# Mutating a minibinder against a PqqD family protein

A phenylalanine sat on a strand in the middle of the binding site, between an arginine and a tyrosine. It belonged to the target, a PqqD family protein from Sphingomonadales. The structures here were modeled, and every effect on binding is a prediction drawn from them, not a measurement.

Target sequence: MTIESECTIRKSENFVETVVDEELVLMHIVDGRFYALKDTGRHAWKLLDEHARFGDLVEAVCGDYDVSEKTCREELGRLFDDLRERTLVSIDC

Starting binder, 85 residues: SNNVEEILIYDLNKGYGEEVAKAFFKLLKKLVKEFKEEGKEYTDKELEKKMKDLLKENNPDLDEKEVKYIIKLFVKFYKKLIKRQ

Structure prediction before any mutation:
Amino acid sequence: MTIESECTIRKSENFVETVVDEELVLMHIVDGRFYALKDTGRHAWKLLDEHARFGDLVEAVCGDYDVSEKTCREELGRLFDDLRERTLVSIDC
Amino acid sequence: SNNVEEILIYDLNKGYGEEVAKAFFKLLKKLVKEFKEEGKEYTDKELEKKMKDLLKENNPDLDEKEVKYIIKLFVKFYKKLIKRQ
């Protein structure tokens, strides 16, 4: 699915999170699977607390890192698709 | 700045083994249930011992660094889950 700027992304309620050794670790509360986010991925995860619209998330990350908007959009799109596949977020277009 | 390859999500279950992941979650749910239903809360040391025994039984090939990391996760997730209720 292509994530467009107007799509909204929200954290699900299917996880608990903690930090160990500088890594944010998410555990899915239904199946117990573990996922780690660090660096830019962890930052993007925190930004979901402030922004839901994909376009706003891209702008926020791009403003915080010295990368092109195209690269930022591609990497965030991949991250959020991965999170959706694992039911850690929902995406509503 | 961070490398773009580092924003990917990492699947930790493949690294530690599916048996460890299943046993971890099963034990975690059991201890959280005991807290919720009976008010029984385990200390950090008790949690660490239970997880050390579990890891030895389910994947004795894990190195010390991996064992310590998994134990930290168990203790932290236990505390998160007993407060989530």
């Amino acid at each position: 699915m292509t994530i467009e700027s107007e799509c909204t992304i929200r954290k699900s309620e299917n996880f608990v999170e903690t930090v160990v050794d500088e890594e944010l670790v998410l555990m899915h509360i239904v199946d117990g699977r573990f996922y780690a986010l660090k660096d830019t991925g962890r930052h993007a995860w925190k930004l979901l607390d402030e922004h839901a619209r994909f376009g706003d998330l891209v702008e926020a990350v791009c403003g915080d890192y010295d990368v092109s908007e195209k690269t930022c959009r591609e990497e965030l799109g991949r991250l959020f698709d991965d999170l959706r596949e694992r039911t850690l977020v929902s995406i509503d277009c | 700045s961070n490398n773009v390859e580092e924003i990917l999500i990492y699947d930790l279950n493949k690294g530690y083994g599916e048996e460890v992941a299943k046993a971890f979650f099963k034990l975690l749910k059991k201890l959280v249930k005991e807290f919720k239903e009976e008010g029984k809360e385990y200390t950090d040391k008790e949690l660490e011992k239970k997880m050390k025994d579990l890891l030895k039984e389910n994947n004795p090939d894990l190195d010390e660094k991996e064992v310590k990391y998994i134990i930290k996760l168990f203790v932290k997730f236990y505390k998160k889950l007993i407060k989530r209720q």

That phenylalanine was target Phe34. The binder's N-terminal loop ran along its strand toward the target's helices, while binder helices 2 and 4 covered the neighboring strands. Each step mutated the incumbent, meaning the best binder so far.

## 1. Positions 6, 7, 13 and 73

Predicted binding of the target after Glu6 to Pro, Ile7 to Phe, Asn13 to Thr and Leu73 to Ile improved. In the loop, Phe7 kept isoleucine's contacts with target Thr40 and Glu75 and also reached Ala44, Val61, Tyr65, Leu76 and Leu79, a largely hydrophobic pocket suited to a ring. Pro6 removed a negative charge near target Asp39 and made a backbone hydrogen bond to Thr40. Thr13 added backbone pairing with target Phe34, while Ile73 kept leucine's partners. No single mutation could be credited, and all four were carried forward.

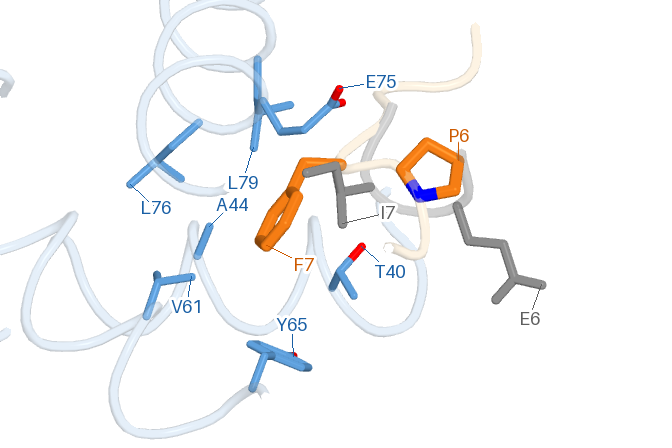
Ile7 to Phe and Glu6 to Pro near target Thr40, Val61, Leu76 and Leu79, with old side chains gray, new ones orange and target residues blue. Each close-up shows one of several predicted models, with close polar atoms joined by dashes; the description keeps to bonds found in a majority of the models.

## 2. Positions 9 and 74

For the variant with Ile9 to Ala and Phe74 to Lys, computed binding strength shrank sharply. Loop residue Ile9 had rested against target Tyr35, Leu37, Asp82, Leu83 and Arg86, whereas alanine lay by Lys38 and Thr40. Lys74, on helix 4, newly reached target Gly32 and Phe34. Vacating the isoleucine's site seemed the likelier cost. The incumbent stayed.

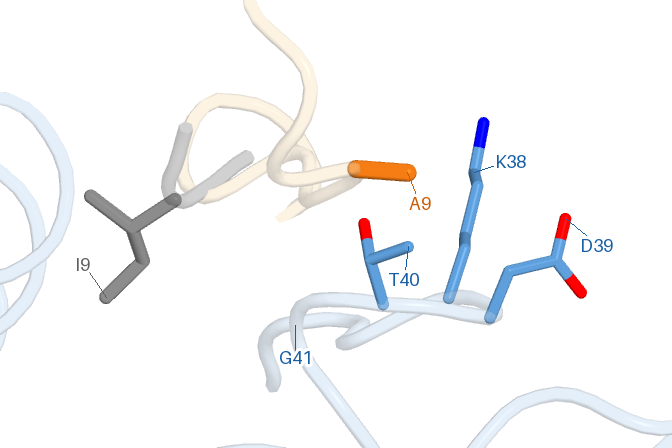
Ile9 to Ala near target Lys38 and Thr40, with the old binder laid onto the new pose.

## 3. Positions 1, 7, 8 and 12

Introduced into the binder, Ser1 to Lys, Phe7 to Gln, Leu8 to Trp and Leu12 to Phe gave a predicted affinity that was severely compromised. Polar Gln7 left the helical pocket, and Trp8, touching target Leu79, apparently did not compensate. Phe12 kept leucine's contacts and position 1 stayed free, but binder Asp11 lost its salt bridge to target Arg33. None was kept.

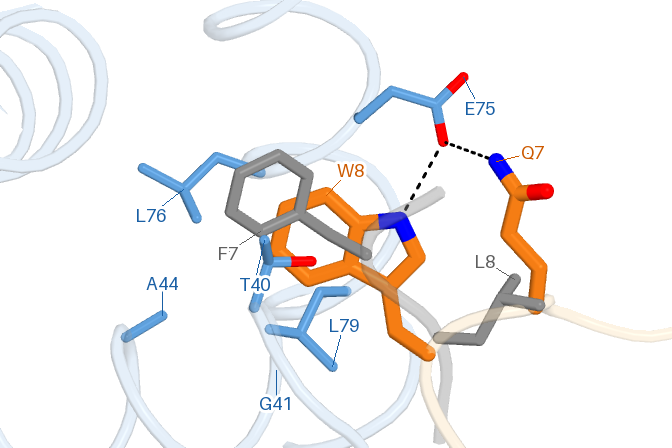
Phe7 to Gln and Leu8 to Trp near target Thr40, Leu76 and Leu79, with the old binder laid onto the new pose.

## 4. Positions 5 and 25

Given Glu5 to Lys and Phe25 to Val, the model expected diminished binding. On helix 2, Phe25 had spanned target Met27 and the loop from Ile29 to Gly32, but the shorter valine reached only Gly32. Lys5 gained a salt bridge to target Asp39, perhaps too little to offset the uncovered surface. Both were dropped.

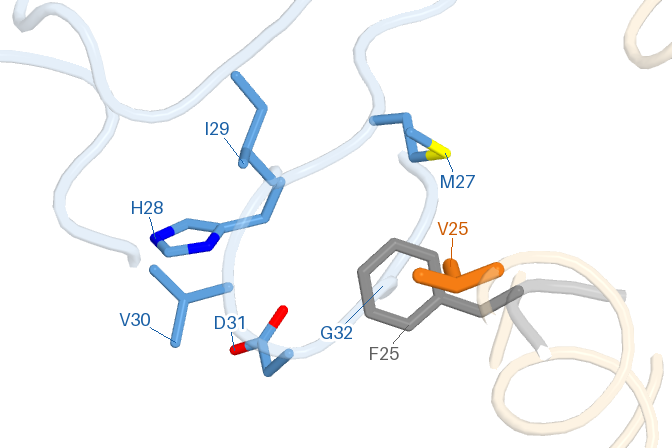
Phe25 to Val beside target Met27 through Gly32.

## 5. Positions 9, 70 and 74

Against the target, the form with Ile9 to Ala, Ile70 to Leu and Phe74 to Lys was predicted to perform far worse than the incumbent. Alanine again abandoned the site around target Tyr35 and Leu37, and the pose shifted. Binder Phe7 lost target Leu76 and Leu79, and binder Tyr10 lost its backbone bond to target Ala36. Leu70 and Lys74 made little or no contact. The pattern suggested that Ile9 anchored the loop, and the incumbent stayed.

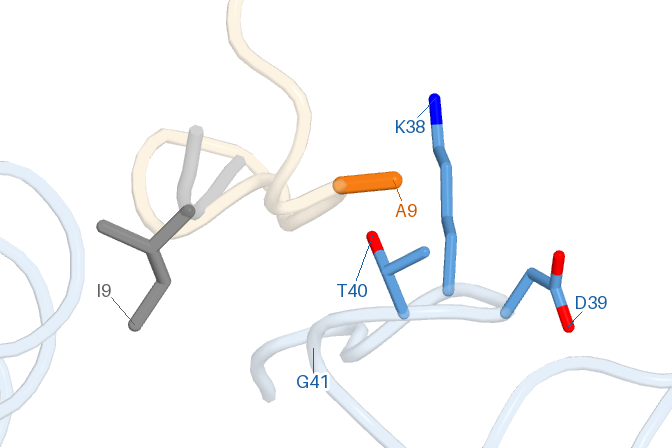
Ile9 to Ala beside target Lys38 through Gly41, with the old binder laid onto the new pose.

## 6. Positions 12 and 18

Modeled binding after Leu12 to Tyr and Glu18 to Arg deteriorated. On helix 1, Tyr12 gained a hydrogen bond to target Glu23 but lost leucine's contact with Tyr35. On helix 2, Arg18 gave up glutamate's salt bridge to target Arg33, which a positive side chain cannot replace. Either loss could have mattered, and neither mutation was kept.

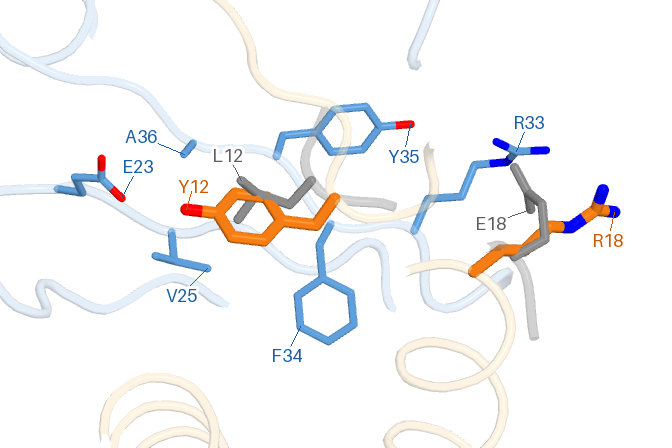
Leu12 to Tyr and Glu18 to Arg near target Glu23, Arg33 and Tyr35.

## 7. Positions 10, 15 and 69

For the variant with Tyr10 to Ile, Gly15 to Val and Tyr69 to Lys, predicted binding strength grew. On helix 4, Lys69 gave up contact with target Val20 but replaced a hydrogen bond to Glu23 with a salt bridge. Ile10 kept tyrosine's contacts, including backbone pairing with target Ala36, and its branched side chain may have favored that extended shape. Val15 made no lasting contact, so any role it had went unexplained. All three entered the incumbent.

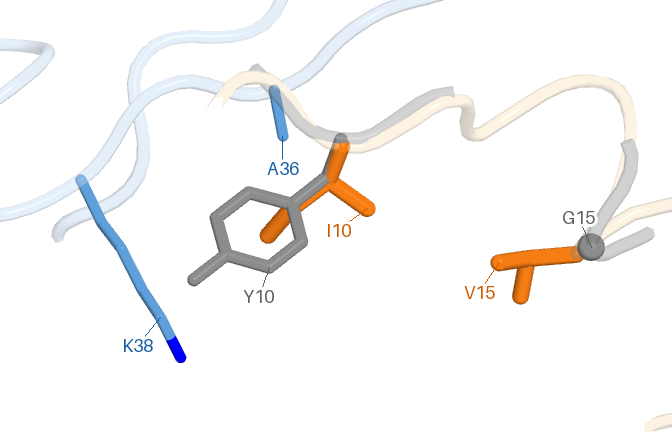
Tyr10 to Ile and Gly15 to Val, shown with target Ala36 and Lys38.

## 8. Positions 5, 7, 14 and 84

Introduced together, Glu5 to Ile, Phe7 to Tyr, Lys14 to Met and Arg84 to Ile left computed affinity roughly conserved. Tyr7 left the helical pocket, but Ile5 settled against target Thr40, Val67, Cys72 and Glu75, and binder Leu8 reached target Leu79. These hydrophobic neighbors may have stood in for the ring. Met14 only grazed the target, as lysine had, and Ile84 lost a hydrogen bond to target Phe15. The incumbent stayed.

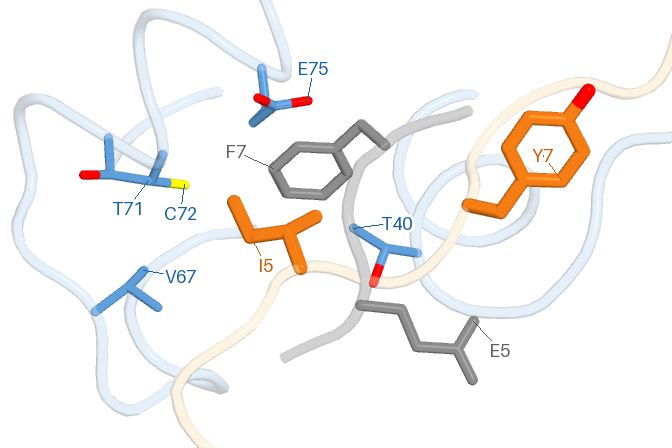
Phe7 to Tyr and Glu5 to Ile near target Thr40, Val67, Cys72 and Glu75, with the old binder laid onto the new pose.

## 9. Positions 10 and 12

Given Ile10 to Ser and Leu12 to Phe, the model expected greatly diminished binding. Ser10 kept the backbone bond to target Ala36 but lost isoleucine's packing against Ala36 and Lys38. Phe12 lost target Tyr35, and binder Asp11 again parted from target Arg33. Either the smaller or the bulkier side chain might have unsettled this stretch. Both were discarded.

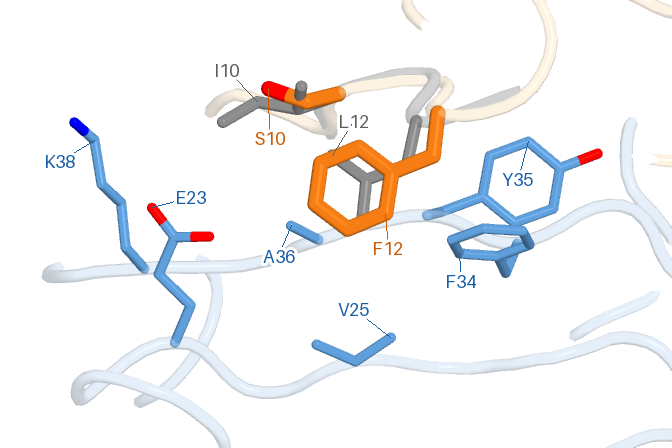
Leu12 to Phe and Ile10 to Ser near target Phe34, Tyr35, Ala36 and Lys38.

## 10. Positions 10, 11, 18 and 69

The form with Ile10 to Leu, Asp11 to Ile, Glu18 to Lys and Lys69 to Arg performed far worse than the incumbent in the model. The salt bridges from Asp11 and Glu18 to target Arg33 vanished, and the pose shifted. Ile11 took over the pairing with target Ala36 while Leu10 moved to target Leu37, Leu79 and Asp82, suggesting that the loop had slipped by a residue. Arg69 bridged to target Asp21 instead of Glu23. None was kept.

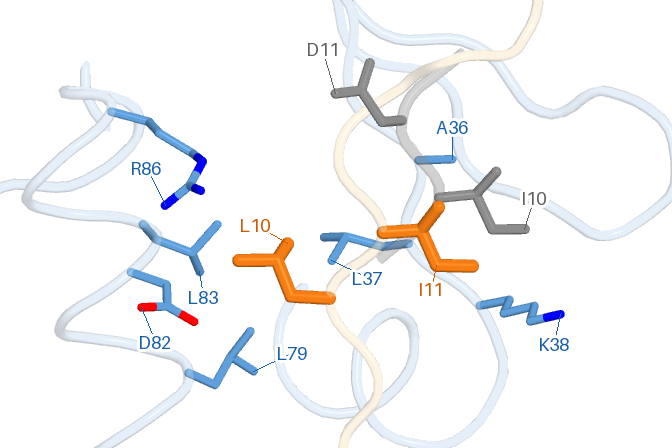
Ile10 to Leu and Asp11 to Ile near target Ala36, Leu37 and Leu79, with the old binder laid onto the new pose.

## 11. Positions 7, 16 and 81

Predicted binding after Phe7 to Ile, Tyr16 to Arg and Leu81 to Ser deteriorated badly. The original side chains had touched the target's helical pocket, Phe34 and Val16, respectively. The variant could not be placed reliably, so no new contacts were available to explain the result, although thinning several hydrophobic patches at once was a plausible cause. The incumbent stayed.

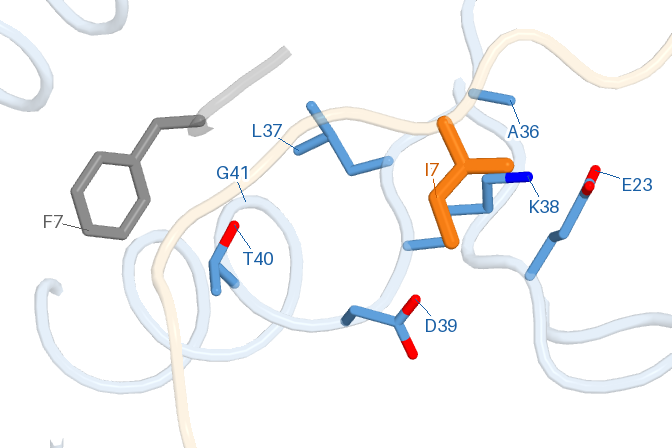
Phe7 to Ile near target Ala36 through Gly41, with the variant laid onto the earlier design's pose.

## 12. Positions 11 and 69

For the variant with Asp11 to Leu and Lys69 to Leu, modeled binding strength shrank steeply. Salt bridges to target Arg33 and Glu23 gave way to nonpolar contacts with Tyr35 and Val20, and binder Pro6 lost its bond to target Thr40. Complementary charge appeared more useful than added hydrophobicity at one or both positions. Both mutations were dropped.

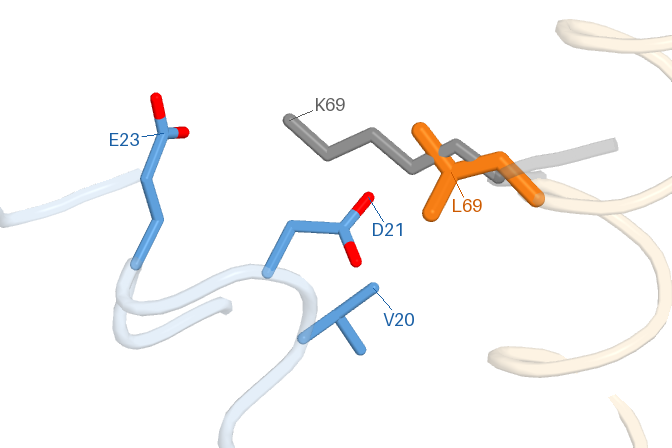
Lys69 to Leu beside target Val20, Asp21 and Glu23.

## 13. Positions 5 and 84

Introduced into the binder, Glu5 to Arg and Arg84 to Phe gave a predicted affinity that was essentially conserved. Arg5 escaped glutamate's like-charge pairing with target Asp39 and bridged to Glu75 and Asp82, but approached the target's positive Arg78. Phe84 lost the hydrogen bond to the backbone of target Phe15. Gains and losses may have canceled, and the incumbent stayed.

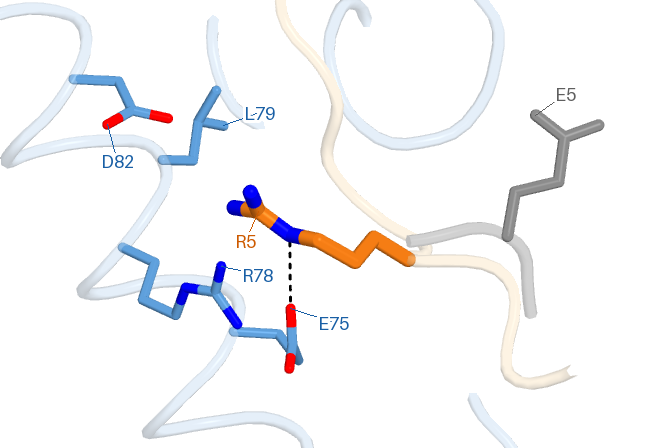
Glu5 to Arg near target Glu75, Arg78 and Asp82, with the old binder laid onto the new pose.

## 14. Positions 9, 28 and 77

Given Ile9 to Tyr, Leu28 to Trp and Phe77 to Tyr, the model expected much weaker binding. Tyr9 hydrogen-bonded to target Arg86 but lost Leu37, while Trp28 simply kept target Met27. Tyr77, on helix 4, retained its packing and added hydrogen bonds to the target backbone at Val16, Val25 and Met27. However, binder Thr13 lost its backbone pairing with target Phe34. Crowding, or the cost of burying a hydroxyl, may have outweighed the new bonds. None was kept.

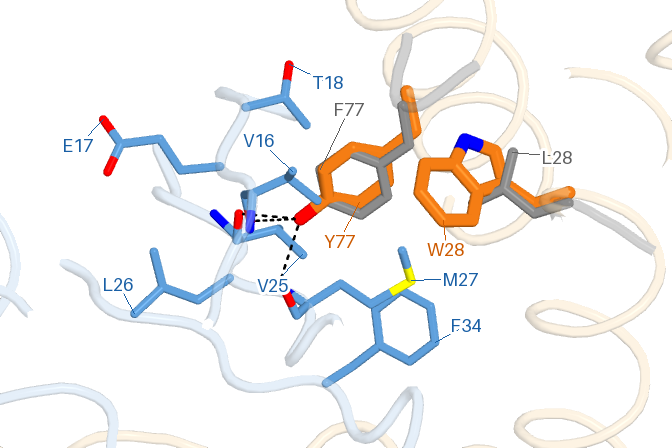
Phe77 to Tyr and Leu28 to Trp near target Val16, Val25, Met27 and Phe34.

## 15. Positions 70 and 74

Against the target, the form with Ile70 to Leu and Phe74 to Lys was predicted to perform better than the incumbent. Neither helix 4 position had held a stable contact, and now both met target Phe34, as did binder Ile73. Lysine's long hydrocarbon stem can lie against an aromatic ring, so fuller cover of Phe34 was a plausible reason. Both were carried forward. The same pair had accompanied Ile9 to Ala in step 5, which pointed to alanine as the liability there, although the incumbent had since changed.

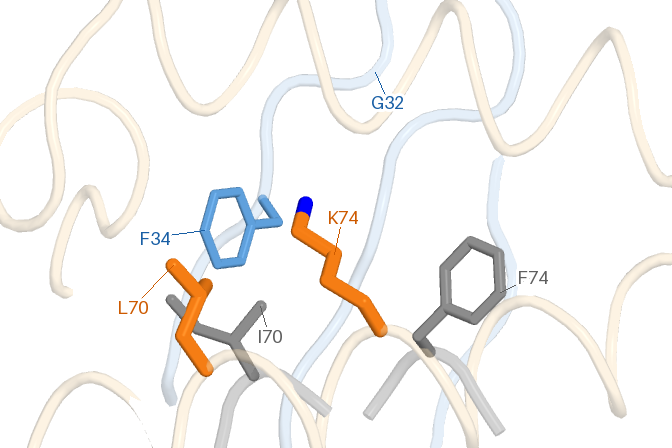
Phe74 to Lys and Ile70 to Leu beside target Gly32 and Phe34.

## 16. Positions 16, 81 and 84

Computed binding after Tyr16 to Lys, Leu81 to Met and Arg84 to Gln deteriorated greatly. Lys16 still touched target Phe34, but Met81 lost target Val16. Gln84 lost arginine's hydrogen bonds to the backbone of target Glu13 and Phe15 and only brushed Val16 and Ile29. Binder Ile73 and Phe77 also came off target Phe34, suggesting that helix 4 sat less snugly. The incumbent stayed.

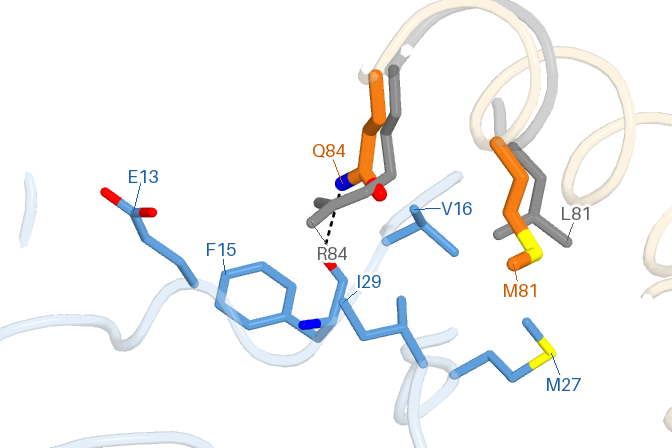
Arg84 to Gln and Leu81 to Met near target Glu13, Phe15, Val16 and Met27.

## 17. Positions 4, 9 and 69

For the variant with Val4 to Asn, Ile9 to Val and Lys69 to Arg, predicted binding strength persisted at about the same level. Val9, branched like isoleucine, held target Tyr35, Leu37 and Asp82 and traded Arg86 for Leu83. Arg69 kept the bridge to target Glu23 and added Asp21, while Asn4 lay free. Preserving the chemistry at 9 and 69 probably explained the tie. The incumbent stayed.

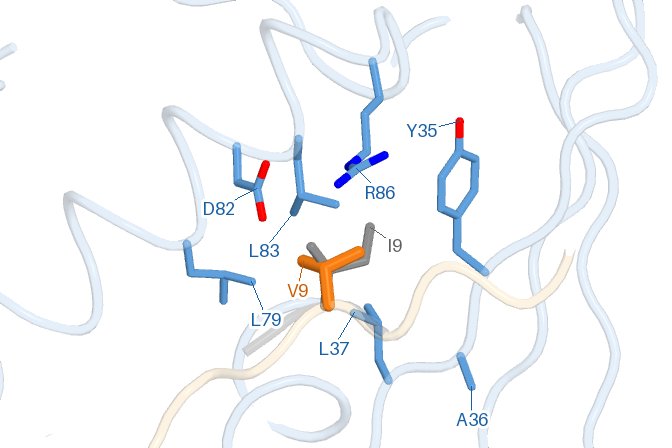
Ile9 to Val among target Tyr35, Leu37, Asp82, Leu83 and Arg86.

## 18. Positions 1, 9 and 11

Introduced together, Ser1 to His, Ile9 to Val and Asp11 to Phe left modeled affinity heavily compromised. Phe11 lost aspartate's bridge to target Arg33, the pose shifted, and binder Ile10 lost its pairing with target Ala36. Val9 only skimmed the target, and His1 held no contact. Since valine had been tolerated in step 17, replacing Asp11 was the likelier cause. None was kept.

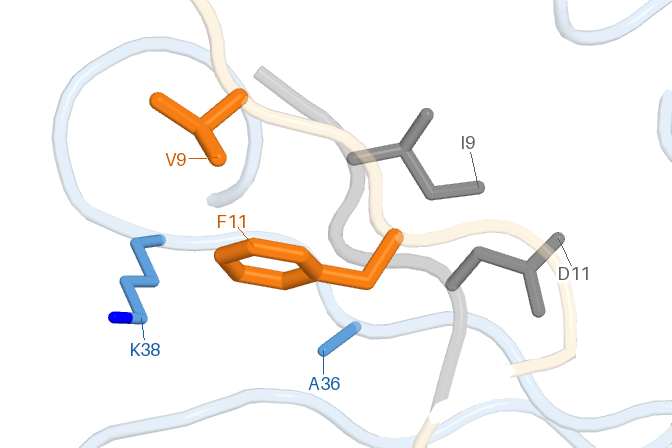
Ile9 to Val and Asp11 to Phe near target Ala36 and Lys38, with the old binder laid onto the new pose.

## The final design and what the target wants

The best design came from step 15 and was predicted to bind far better than the start. It carried Glu6 to Pro, Ile7 to Phe, Tyr10 to Ile, Asn13 to Thr, Gly15 to Val, Tyr69 to Lys, Ile70 to Leu, Leu73 to Ile and Phe74 to Lys.

Final sequence: SNNVEPFLIIDLTKVYGEEVAKAFFKLLKKLVKEFKEEGKEYTDKELEKKMKDLLKENNPDLDEKEVKKLIKIKVKFYKKLIKRQ

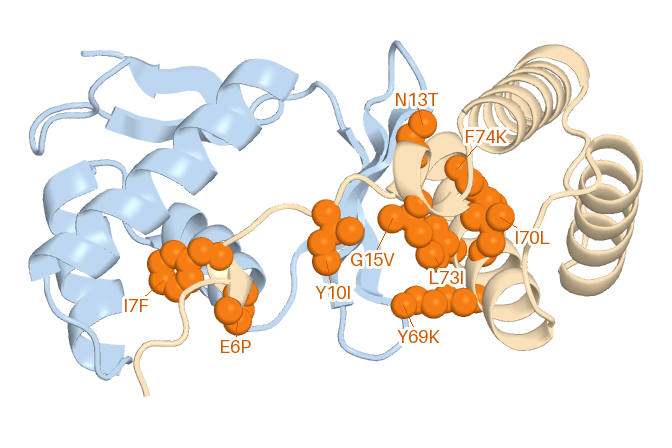
The whole final complex, with the target pale blue, the binder pale orange and side chains that differ from the start as orange spheres.

Because mutations came in groups, the preferences at single positions remained inferences. The predictions favored a binder whose residues 10, 12 and 13 paired with the backbone of target Ala36 and Phe34. Beside that stretch, they favored hydrophobic cover of the helical pocket, here from binder Phe7, and isoleucine or valine at 9 against target Tyr35 and Leu37. They also favored acids at binder 11 and 18 for target Arg33, and a positive side chain at 69 for target Glu23.

Across the target's strands, they favored phenylalanines at binder 25 and 77, leucine at 81 against target Val16, and aliphatic packing from 70, 73 and 74 around target Phe34. Binder positions 5 and 84 accepted varied chemistry in some combinations. The changes to avoid, on these predictions, were shrinking binder 9 to alanine or 25 to valine, placing aromatics at 9 or 12, emptying the helical pocket without a substitute, and removing the acids that faced target Arg33.